# Substitutions in a minibinder against an ASCH domain-containing protein

The target is an ASCH domain-containing protein from Pseudomonadota.

Target sequence: MPPEIISTRPLRAHRVVRTLTLPLKGIYFDQIKRGEKLREFRLVTPFWRKRLQGQRYDRIVLTRGYPPRGDQARRLVLPWLGYRLQTLQHEHFGPAPVEVFAIDVSGVPLNGGISNSPPGGSTA

Starting binder sequence: GIHIIVPFSMAKGYYEDLKKPKGREYAEEEFFNYLKEVLSENEKKKIKGLKIKKRKGYFLVIITADASEETAKSIKKAAEDIIKQLFLNQ

This is the structural model for those sequences.
């Protein structure tokens, strides 16, 4: 048996980077990638409550549909900036307003993507 | 097995990927992960596999489970709800 060597380096906390992965329809993915869409919506349902409420994600990965593994052009890796609860009216969900998770997808992409607000930067 | 029919009209935003085997493989992985998040520990250990096959006019989601009829119905309902959530985008 090899001898055990006790390291003198500080121990780092080992935690798994927690990632939320969401497939999107192409038009919405493209809008987010261009910085035109700042919020991604999901209905407040038991399914989305379980995935979003009380969860601590480090990143959100948006995919353009269901790309094959390794297709990085159809992936957008963003920092997880959380969500807020919001009421939304949209005919897709019926005539009455619905409660949604409004996920913040405005962050700077971590994989070298496009900023979500390139024109606005010139005024500040 | 448990069979769920997803008409192409319901999946139209994703059809170009799901018509390809590699796209269906990715969707199978994501769908299985979602399903495991909503099922009880007892339910999810009954699941032996999940496949998505292309048919004429629809995709067929096949869940193989070693489960009683009542447990299989519960798994099917959860899977149907997830499919609705995945295709309600925005």
């Amino acid at each position: 048996m090899p001898p055990e060597i006790i390291s003198t380096r500080p121990l780092r906390a080992h935690r798994v980077v927690r990632t939320l992965t969401l497939p999107l329809k192409g038009i919405y993915f493209d809008q987010i990638k261009r910085g035109e869409k700042l919020r991604e919506f999901r209905l407040v349902t038991p399914f989305w409550r379980k995935r979003l409420q009380g969860q601590r994600y480090d990143r959100i990965v948006l995919t353009r549909g269901y790309p094959p593994r390794g297709d990085q052009a159809r992936r957008l890796v963003l920092p997880w900036l959380g969500y807020r609860l919001q009421t939304l009216q949209h005919e897709h969900f019926g005539p009455a307003p619905v409660e949604v998770f409004a996920i913040d997808v405005s962050g700077v992409p971590l994989n070298g993507g496009i900023s979500n607000s390139p024109p606005g930067g010139s005024t500040a | 097995g448990i069979h769920i029919i997803v008409p192409f009209s319901m999946a139209k935003g994703y059809y170009e990927d799901l018509k390809k085997p590699k796209g269906r493989e990715y969707a199978e992985e994501e769908f299985f992960n979602y399903l495991k998040e909503v099922l009880s520990e007892n339910e999810k250990k009954k699941i032996k596999g999940l496949k998505i096959k292309k048919r004429k006019g629809y995709f067929l989601v096949i869940i193989t489970a070693d489960a009683s009829e009542e447990t299989a119905k519960s798994i099917k309902k959860a899977a149907e709800d997830i499919i609705k959530q995945l295709f309600l985008n925005q």

Every structure and outcome here is a computed prediction, not an experimental measurement.

## 1. Mutant E37D

Binder Glu37, in helix 2, forms a salt bridge with target Arg51 and a backbone hydrogen bond to Lys50. The complex bearing E37D is predicted to be about as tight as with the incumbent, the best design so far, here the starting binder. The shorter aspartate keeps only the salt bridge, which may suffice. Ties are not carried forward.

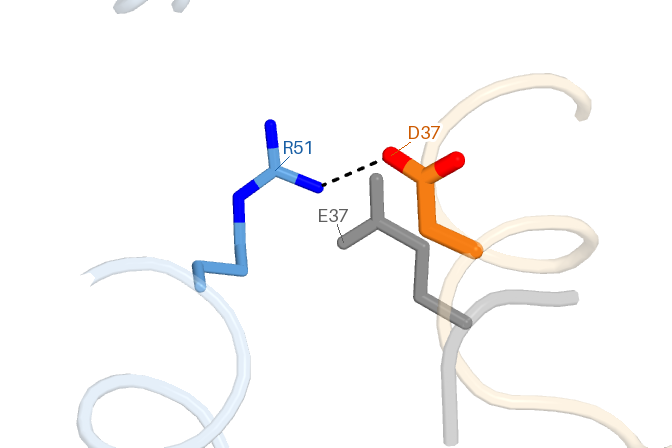
E37D beside target Arg51, with the old side chain gray, the new one orange and the target blue. Throughout, dashed lines are the polar contacts of just the one model drawn; only those that persist from model to model count as bonds in the text.

## 2. Mutant N89R

Binder Asn89, in the terminal loop, grazes target Glu40, Arg42 and His92. Predicted binding strength for N89R seems level with the incumbent. Arginine reaches target Leu43 and Phe93, but a charged side chain probably gains little from such hydrophobic partners.

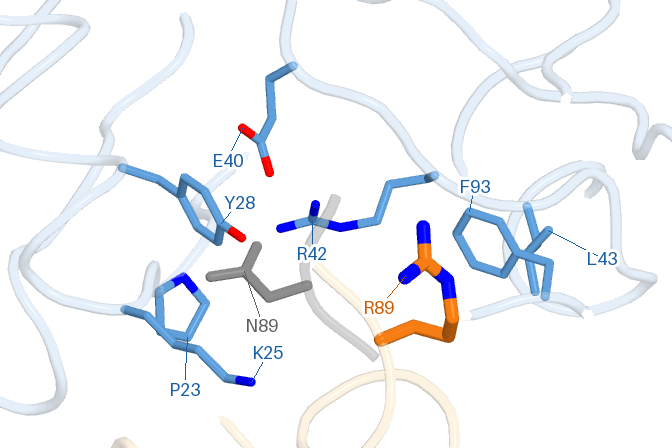
N89R with target Glu40, Arg42, Leu43 and Phe93.

## 3. Mutant F87R

Binder Phe87, in helix 4, makes only glancing contact with target Lys25. In the F87R mutant, the modelled interaction is weakened. No reliable bound arrangement emerges, so contacts cannot explain the loss.

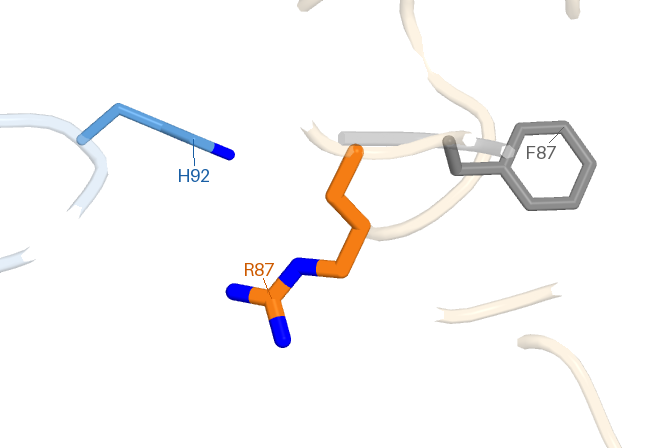
F87R beside target His92.

## 4. Mutant Q85D

Binder Gln85, in helix 4, rests against target Thr45, Phe47 and Trp48, hydrogen-bonding to the last. The D85-containing complex is expected to be no tighter or looser than the incumbent's. Aspartate retains both aromatic neighbours and the hydrogen bond, apparently doing much the same job.

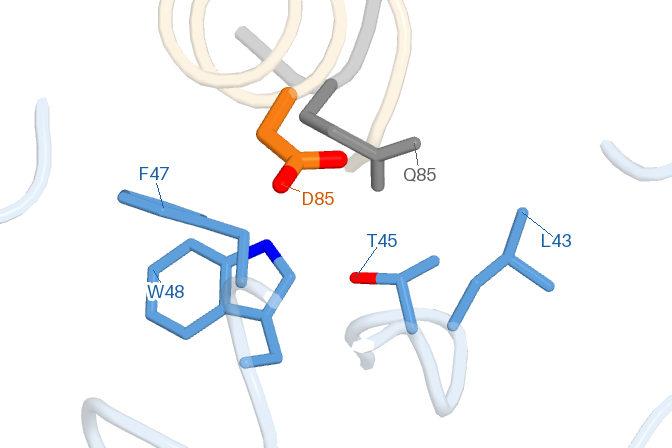
Q85D with target Thr45, Phe47 and Trp48.

## 5. Mutant Y34F

Binder Tyr34, in helix 2, touches target Phe47 and Arg51 and hydrogen-bonds to the Thr21 backbone. Computed binding strength for Y34F roughly matches the incumbent's. The ring contacts survive without the hydrogen bond, suggesting that the hydroxyl contributes little.

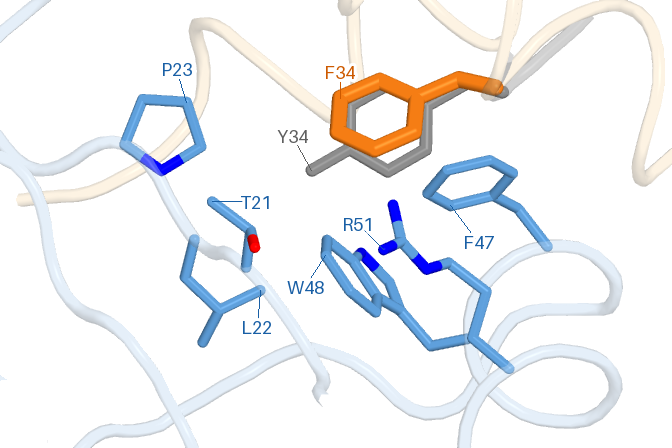
Y34F with target Thr21, Phe47 and Arg51.

## 6. Mutant Y34T

This substitution removes the binder's Tyr34 ring, which lies against target Phe47 and Arg51 and presents its hydroxyl to Thr21. In the Y34T mutant, the predicted interaction is greatly strengthened, and it becomes the incumbent.

Threonine keeps just the Phe47 contact, so contacts alone do not explain the gain. Since phenylalanine changes little, one inference is that an aromatic ring is too bulky here.

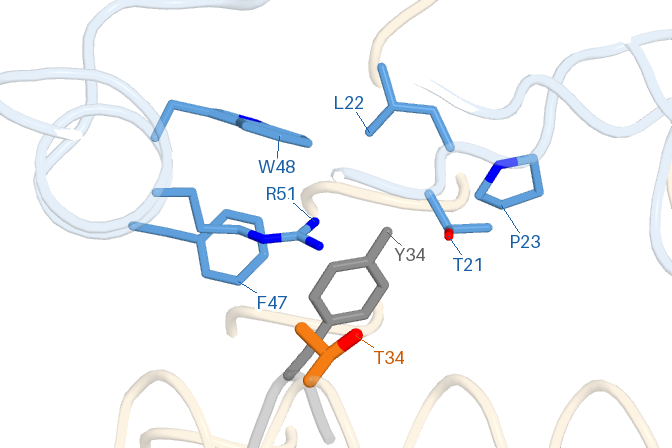
Y34T with target Thr21, Phe47 and Arg51.

## 7. Mutant D17Y

Binder Asp17, in helix 1, touches target Tyr66, hydrogen-bonds to its backbone and forms a salt bridge with Arg74. The complex bearing D17Y is predicted to be far looser than the incumbent's. The mutant cannot be placed with confidence; plausibly, a large neutral ring cannot replace a compact carboxylate.

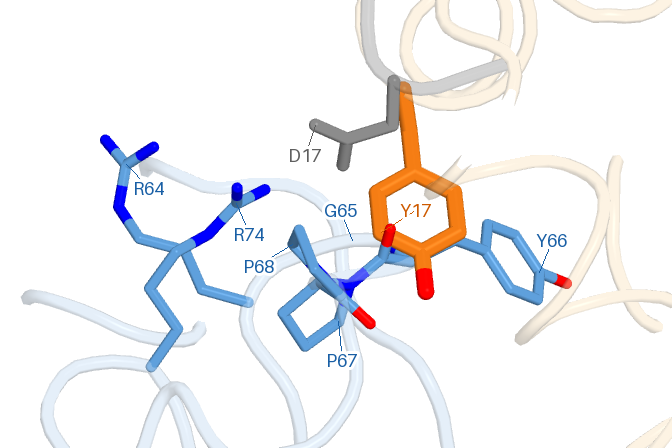
D17Y laid onto the incumbent's pose, with target Tyr66 and Arg74.

## 8. Mutant E30D

In the incumbent, Glu30 of helix 2 leans on target Thr21. Modelled binding strength for E30D seems unchanged. Aspartate meets target Pro23 and Tyr66 instead, whose rings probably offer its charge little.

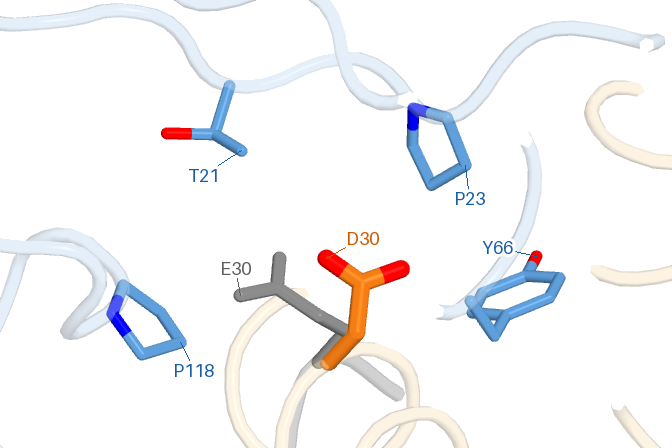
E30D with target Thr21, Pro23 and Tyr66.

## 9. Mutant T34D

Binder Thr34 sits against target Phe47. With T34D, the computed interaction is weaker than the incumbent's, so threonine stays. Aspartate still touches Phe47 and gains a salt bridge to target Arg51, but binder Glu37 loses its own. The bridge seems merely to change hands, at the cost of placing a charge beside a hydrophobic ring.

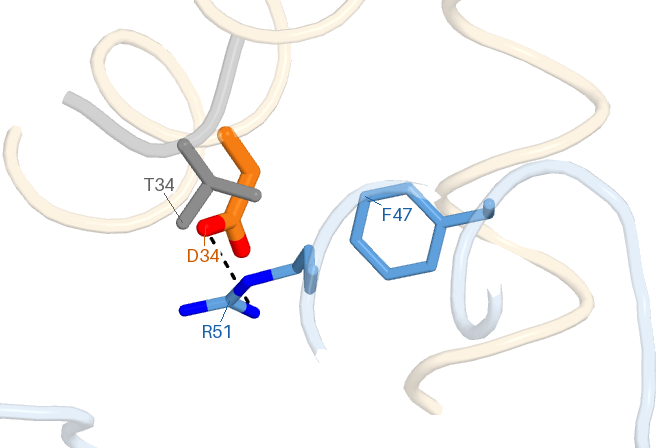
T34D with target Phe47 and Arg51.

## 10. Mutant E30V

Binder Glu30, which touches target Thr21, now becomes valine. The resulting complex is predicted to be tighter than the incumbent's, making Y34T+E30V the new incumbent.

Valine nestles against target Pro23 and Tyr66, and binder Leu86 gains a backbone hydrogen bond to Tyr66, while contacts from binder Gln85 to target Thr45 and binder Asn89 to target Leu43 lapse. Aspartate reaches the same rings without benefit, so valine's nonpolar character is the likely advantage.

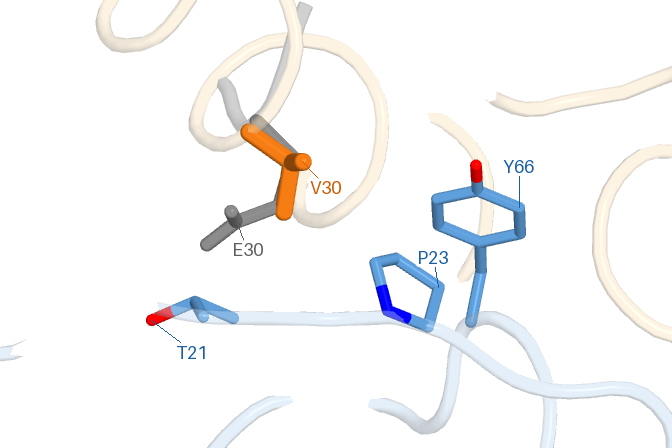
E30V with target Thr21, Pro23 and Tyr66.

## 11. Mutant D17F

Phenylalanine replaces binder Asp17, the partner of target Arg74 and the Tyr66 backbone. Predicted binding strength for D17F is far lower than for the incumbent. As with tyrosine, the placement is uncertain, but phenylalanine's side chain can supply neither the salt bridge nor the hydrogen bond, a likely cause.

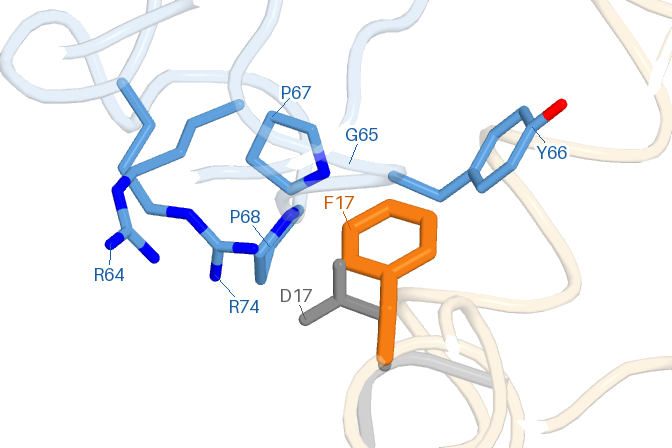
D17F laid onto the incumbent's pose, with target Tyr66 and Arg74.

## 12. Mutant Q85M

Binder Gln85 now touches target Phe47 and hydrogen-bonds to Trp48. In the Q85M mutant, the modelled interaction is preserved. Methionine lies against both rings, and binder Gln90 gains hydrogen bonds to target Leu43 and Trp48, while binder Leu86 loses its bond to target Tyr66. The changes may cancel.

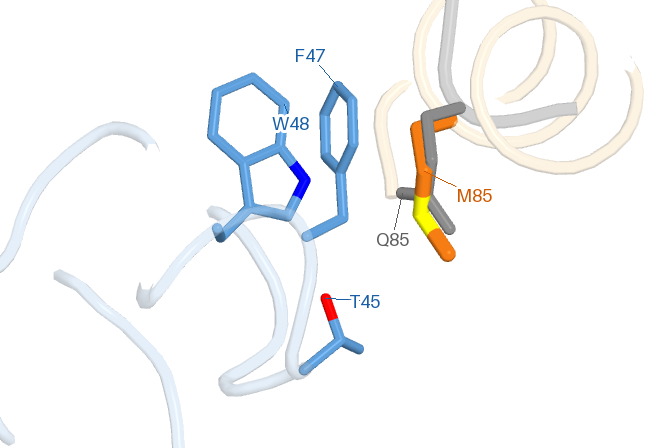
Q85M with target Thr45, Phe47 and Trp48.

## 13. Mutant Q90F

The binder's last residue, Gln90, hydrogen-bonds to target Arg42. The complex bearing Q90F is expected to be tighter than the incumbent's, and the substitution is carried forward.

Phenylalanine settles among target Phe41, Leu43, Leu88, His90, Phe93 and Val100, and the binder's own Leu88 joins it against Leu43 and Phe93. Covering this largely hydrophobic pocket probably outweighs the hydrogen bonds lost at binder positions 85, 86 and 90.

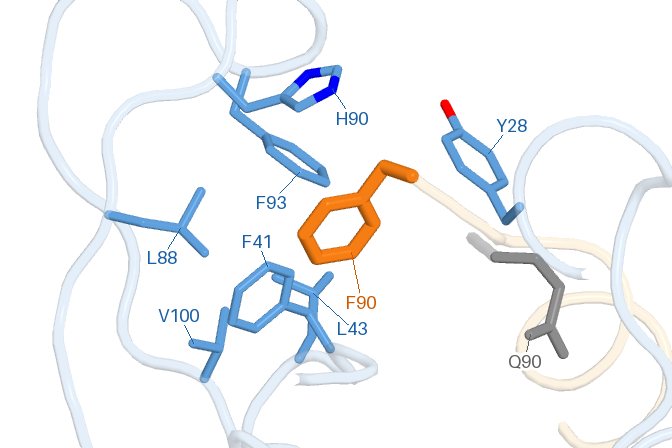
Q90F, with the old binder laid onto the new pose, among target Phe41, Leu43, Leu88, His90, Phe93 and Val100.

## 14. Mutant N33D

Binder Asn33, in helix 2, has no persistent contact with the target. Computed binding strength for N33D seems level with the incumbent. Aspartate finds no steady partner either, which presumably explains the tie.

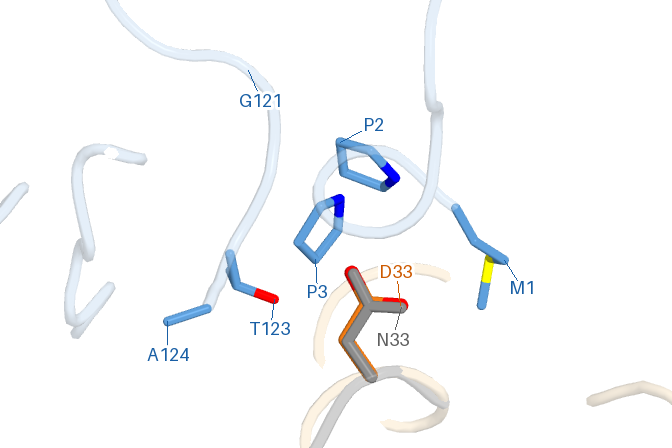
N33D with target Met1, Pro2, Pro3, Thr123 and Ala124.

## 15. Mutant Y26S

Binder Tyr26, in helix 2, lies across target Thr63, Tyr66 and Pro67. In the Y26S mutant, the predicted interaction is greatly weakened. There is no dependable structure to inspect, but serine is probably too small to cover that surface.

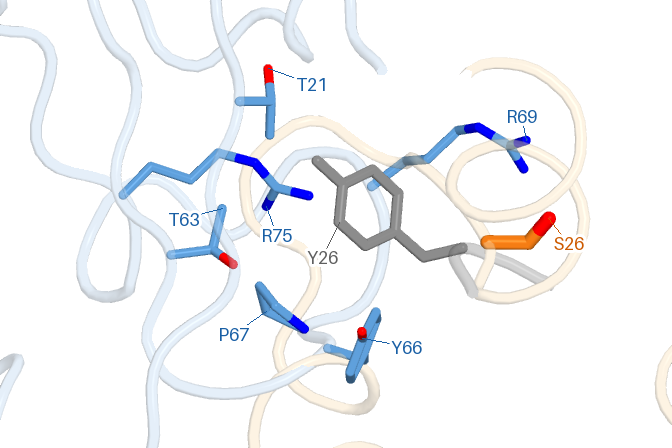
Y26S laid onto the incumbent's pose, with target Thr63, Tyr66 and Pro67.

## 16. Mutant K22L

Binder Lys22, in helix 2, touches target Pro68. The K22L complex is modelled as about as tight as the incumbent's. Leucine keeps that contact, perhaps standing in for lysine's hydrocarbon stem. A new salt bridge from binder Glu25 to target Arg69 brings no evident net gain.

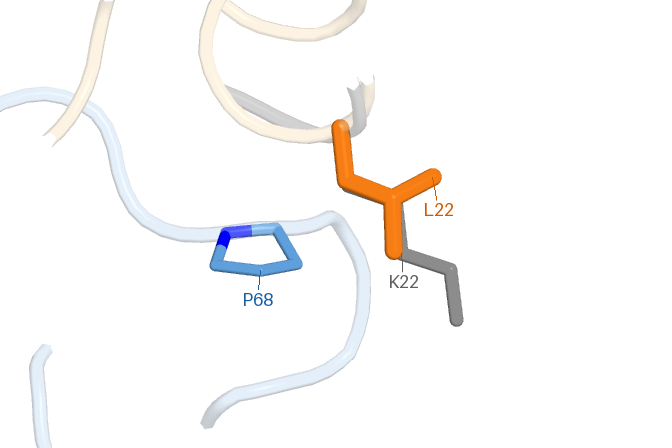
K22L beside target Pro68.

## 17. Mutant F87W

In the incumbent, Phe87 rests on target Tyr66. Expected binding strength for F87W is about the same. Tryptophan keeps the contact and adds a hydrogen bond to Tyr66, amid gains and a loss elsewhere. Given the arginine result, this position seems to prefer an aromatic ring, with some freedom in size.

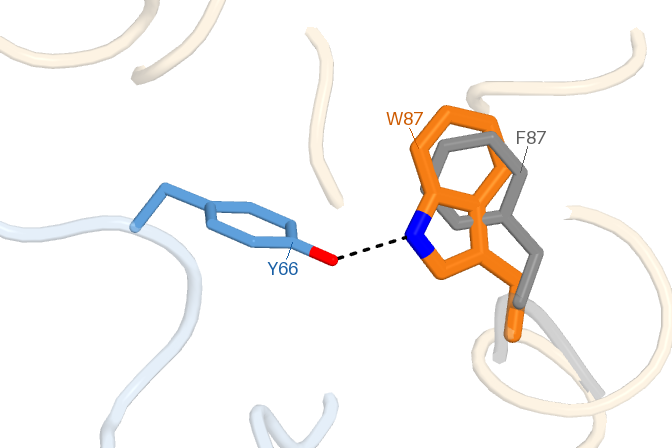
F87W beside target Tyr66.

## 18. Mutant D17M

Flexible, uncharged methionine replaces binder Asp17, which bonds to target Arg74 and the Tyr66 backbone. The predicted interaction is weakened, and the incumbent stands.

Methionine touches target Gly65, Tyr66, Pro67 and Arg74 but makes neither polar bond. Flexibility may explain why it costs less than the rings, while all three substitutions point to a need for the carboxylate.

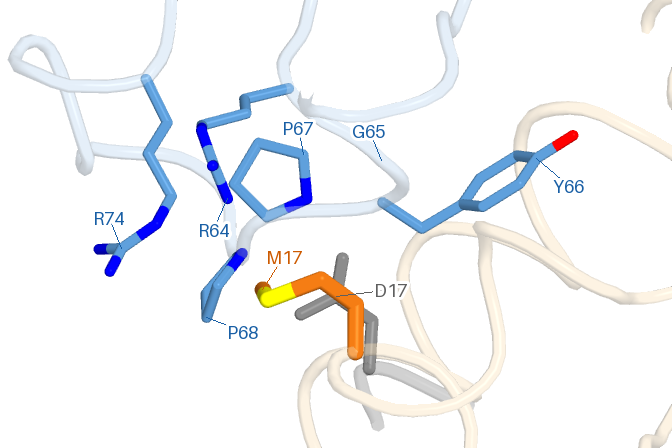
D17M with target Gly65, Tyr66, Pro67 and Arg74.

## What this target wants from a binder

The best design overall is E30V+Y34T+Q90F, predicted to bind far more strongly than the starting binder.

Final binder sequence: GIHIIVPFSMAKGYYEDLKKPKGREYAEEVFFNTLKEVLSENEKKKIKGLKIKKRKGYFLVIITADASEETAKSIKKAAEDIIKQLFLNF

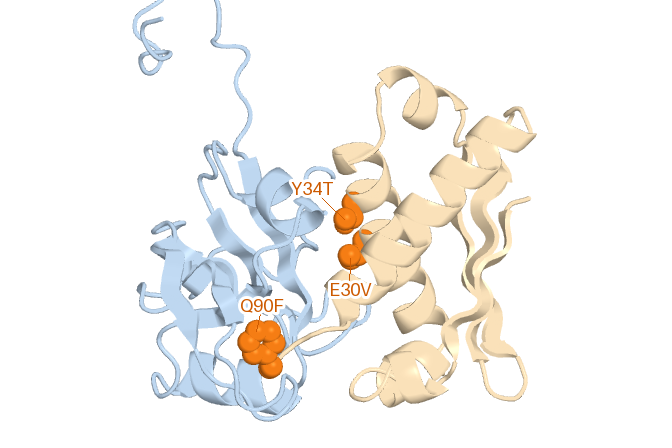
The whole final complex, with the target pale blue, the binder pale orange and the side chains that differ from the start as orange spheres.

Around the target's Tyr66 loop, the predictions favor aspartate at binder position 17, pairing with target Arg74 and the loop backbone, and tyrosine at 26. They also favor nonpolar valine at 30 and an aromatic ring at 87. Binder Tyr14 and Leu18 touch this loop too, but are untested.

Beside target Phe47, small, uncharged threonine at binder position 34 gives the largest predicted gain. In the pocket around target Leu43 and Phe93, phenylalanine is favored at binder position 90. Binder positions 22, 33, 37, 85 and 89 tolerate the substitutions tried.

The predictions disfavor bulky neutral residues at binder position 17, serine at 26, an aromatic ring or aspartate at 34, and arginine at 87. An added hydrogen bond or salt bridge does not by itself promise improvement: the favored pattern keeps the Asp17 anchor and meets the target's hydrophobic surfaces with uncharged side chains of suitable size.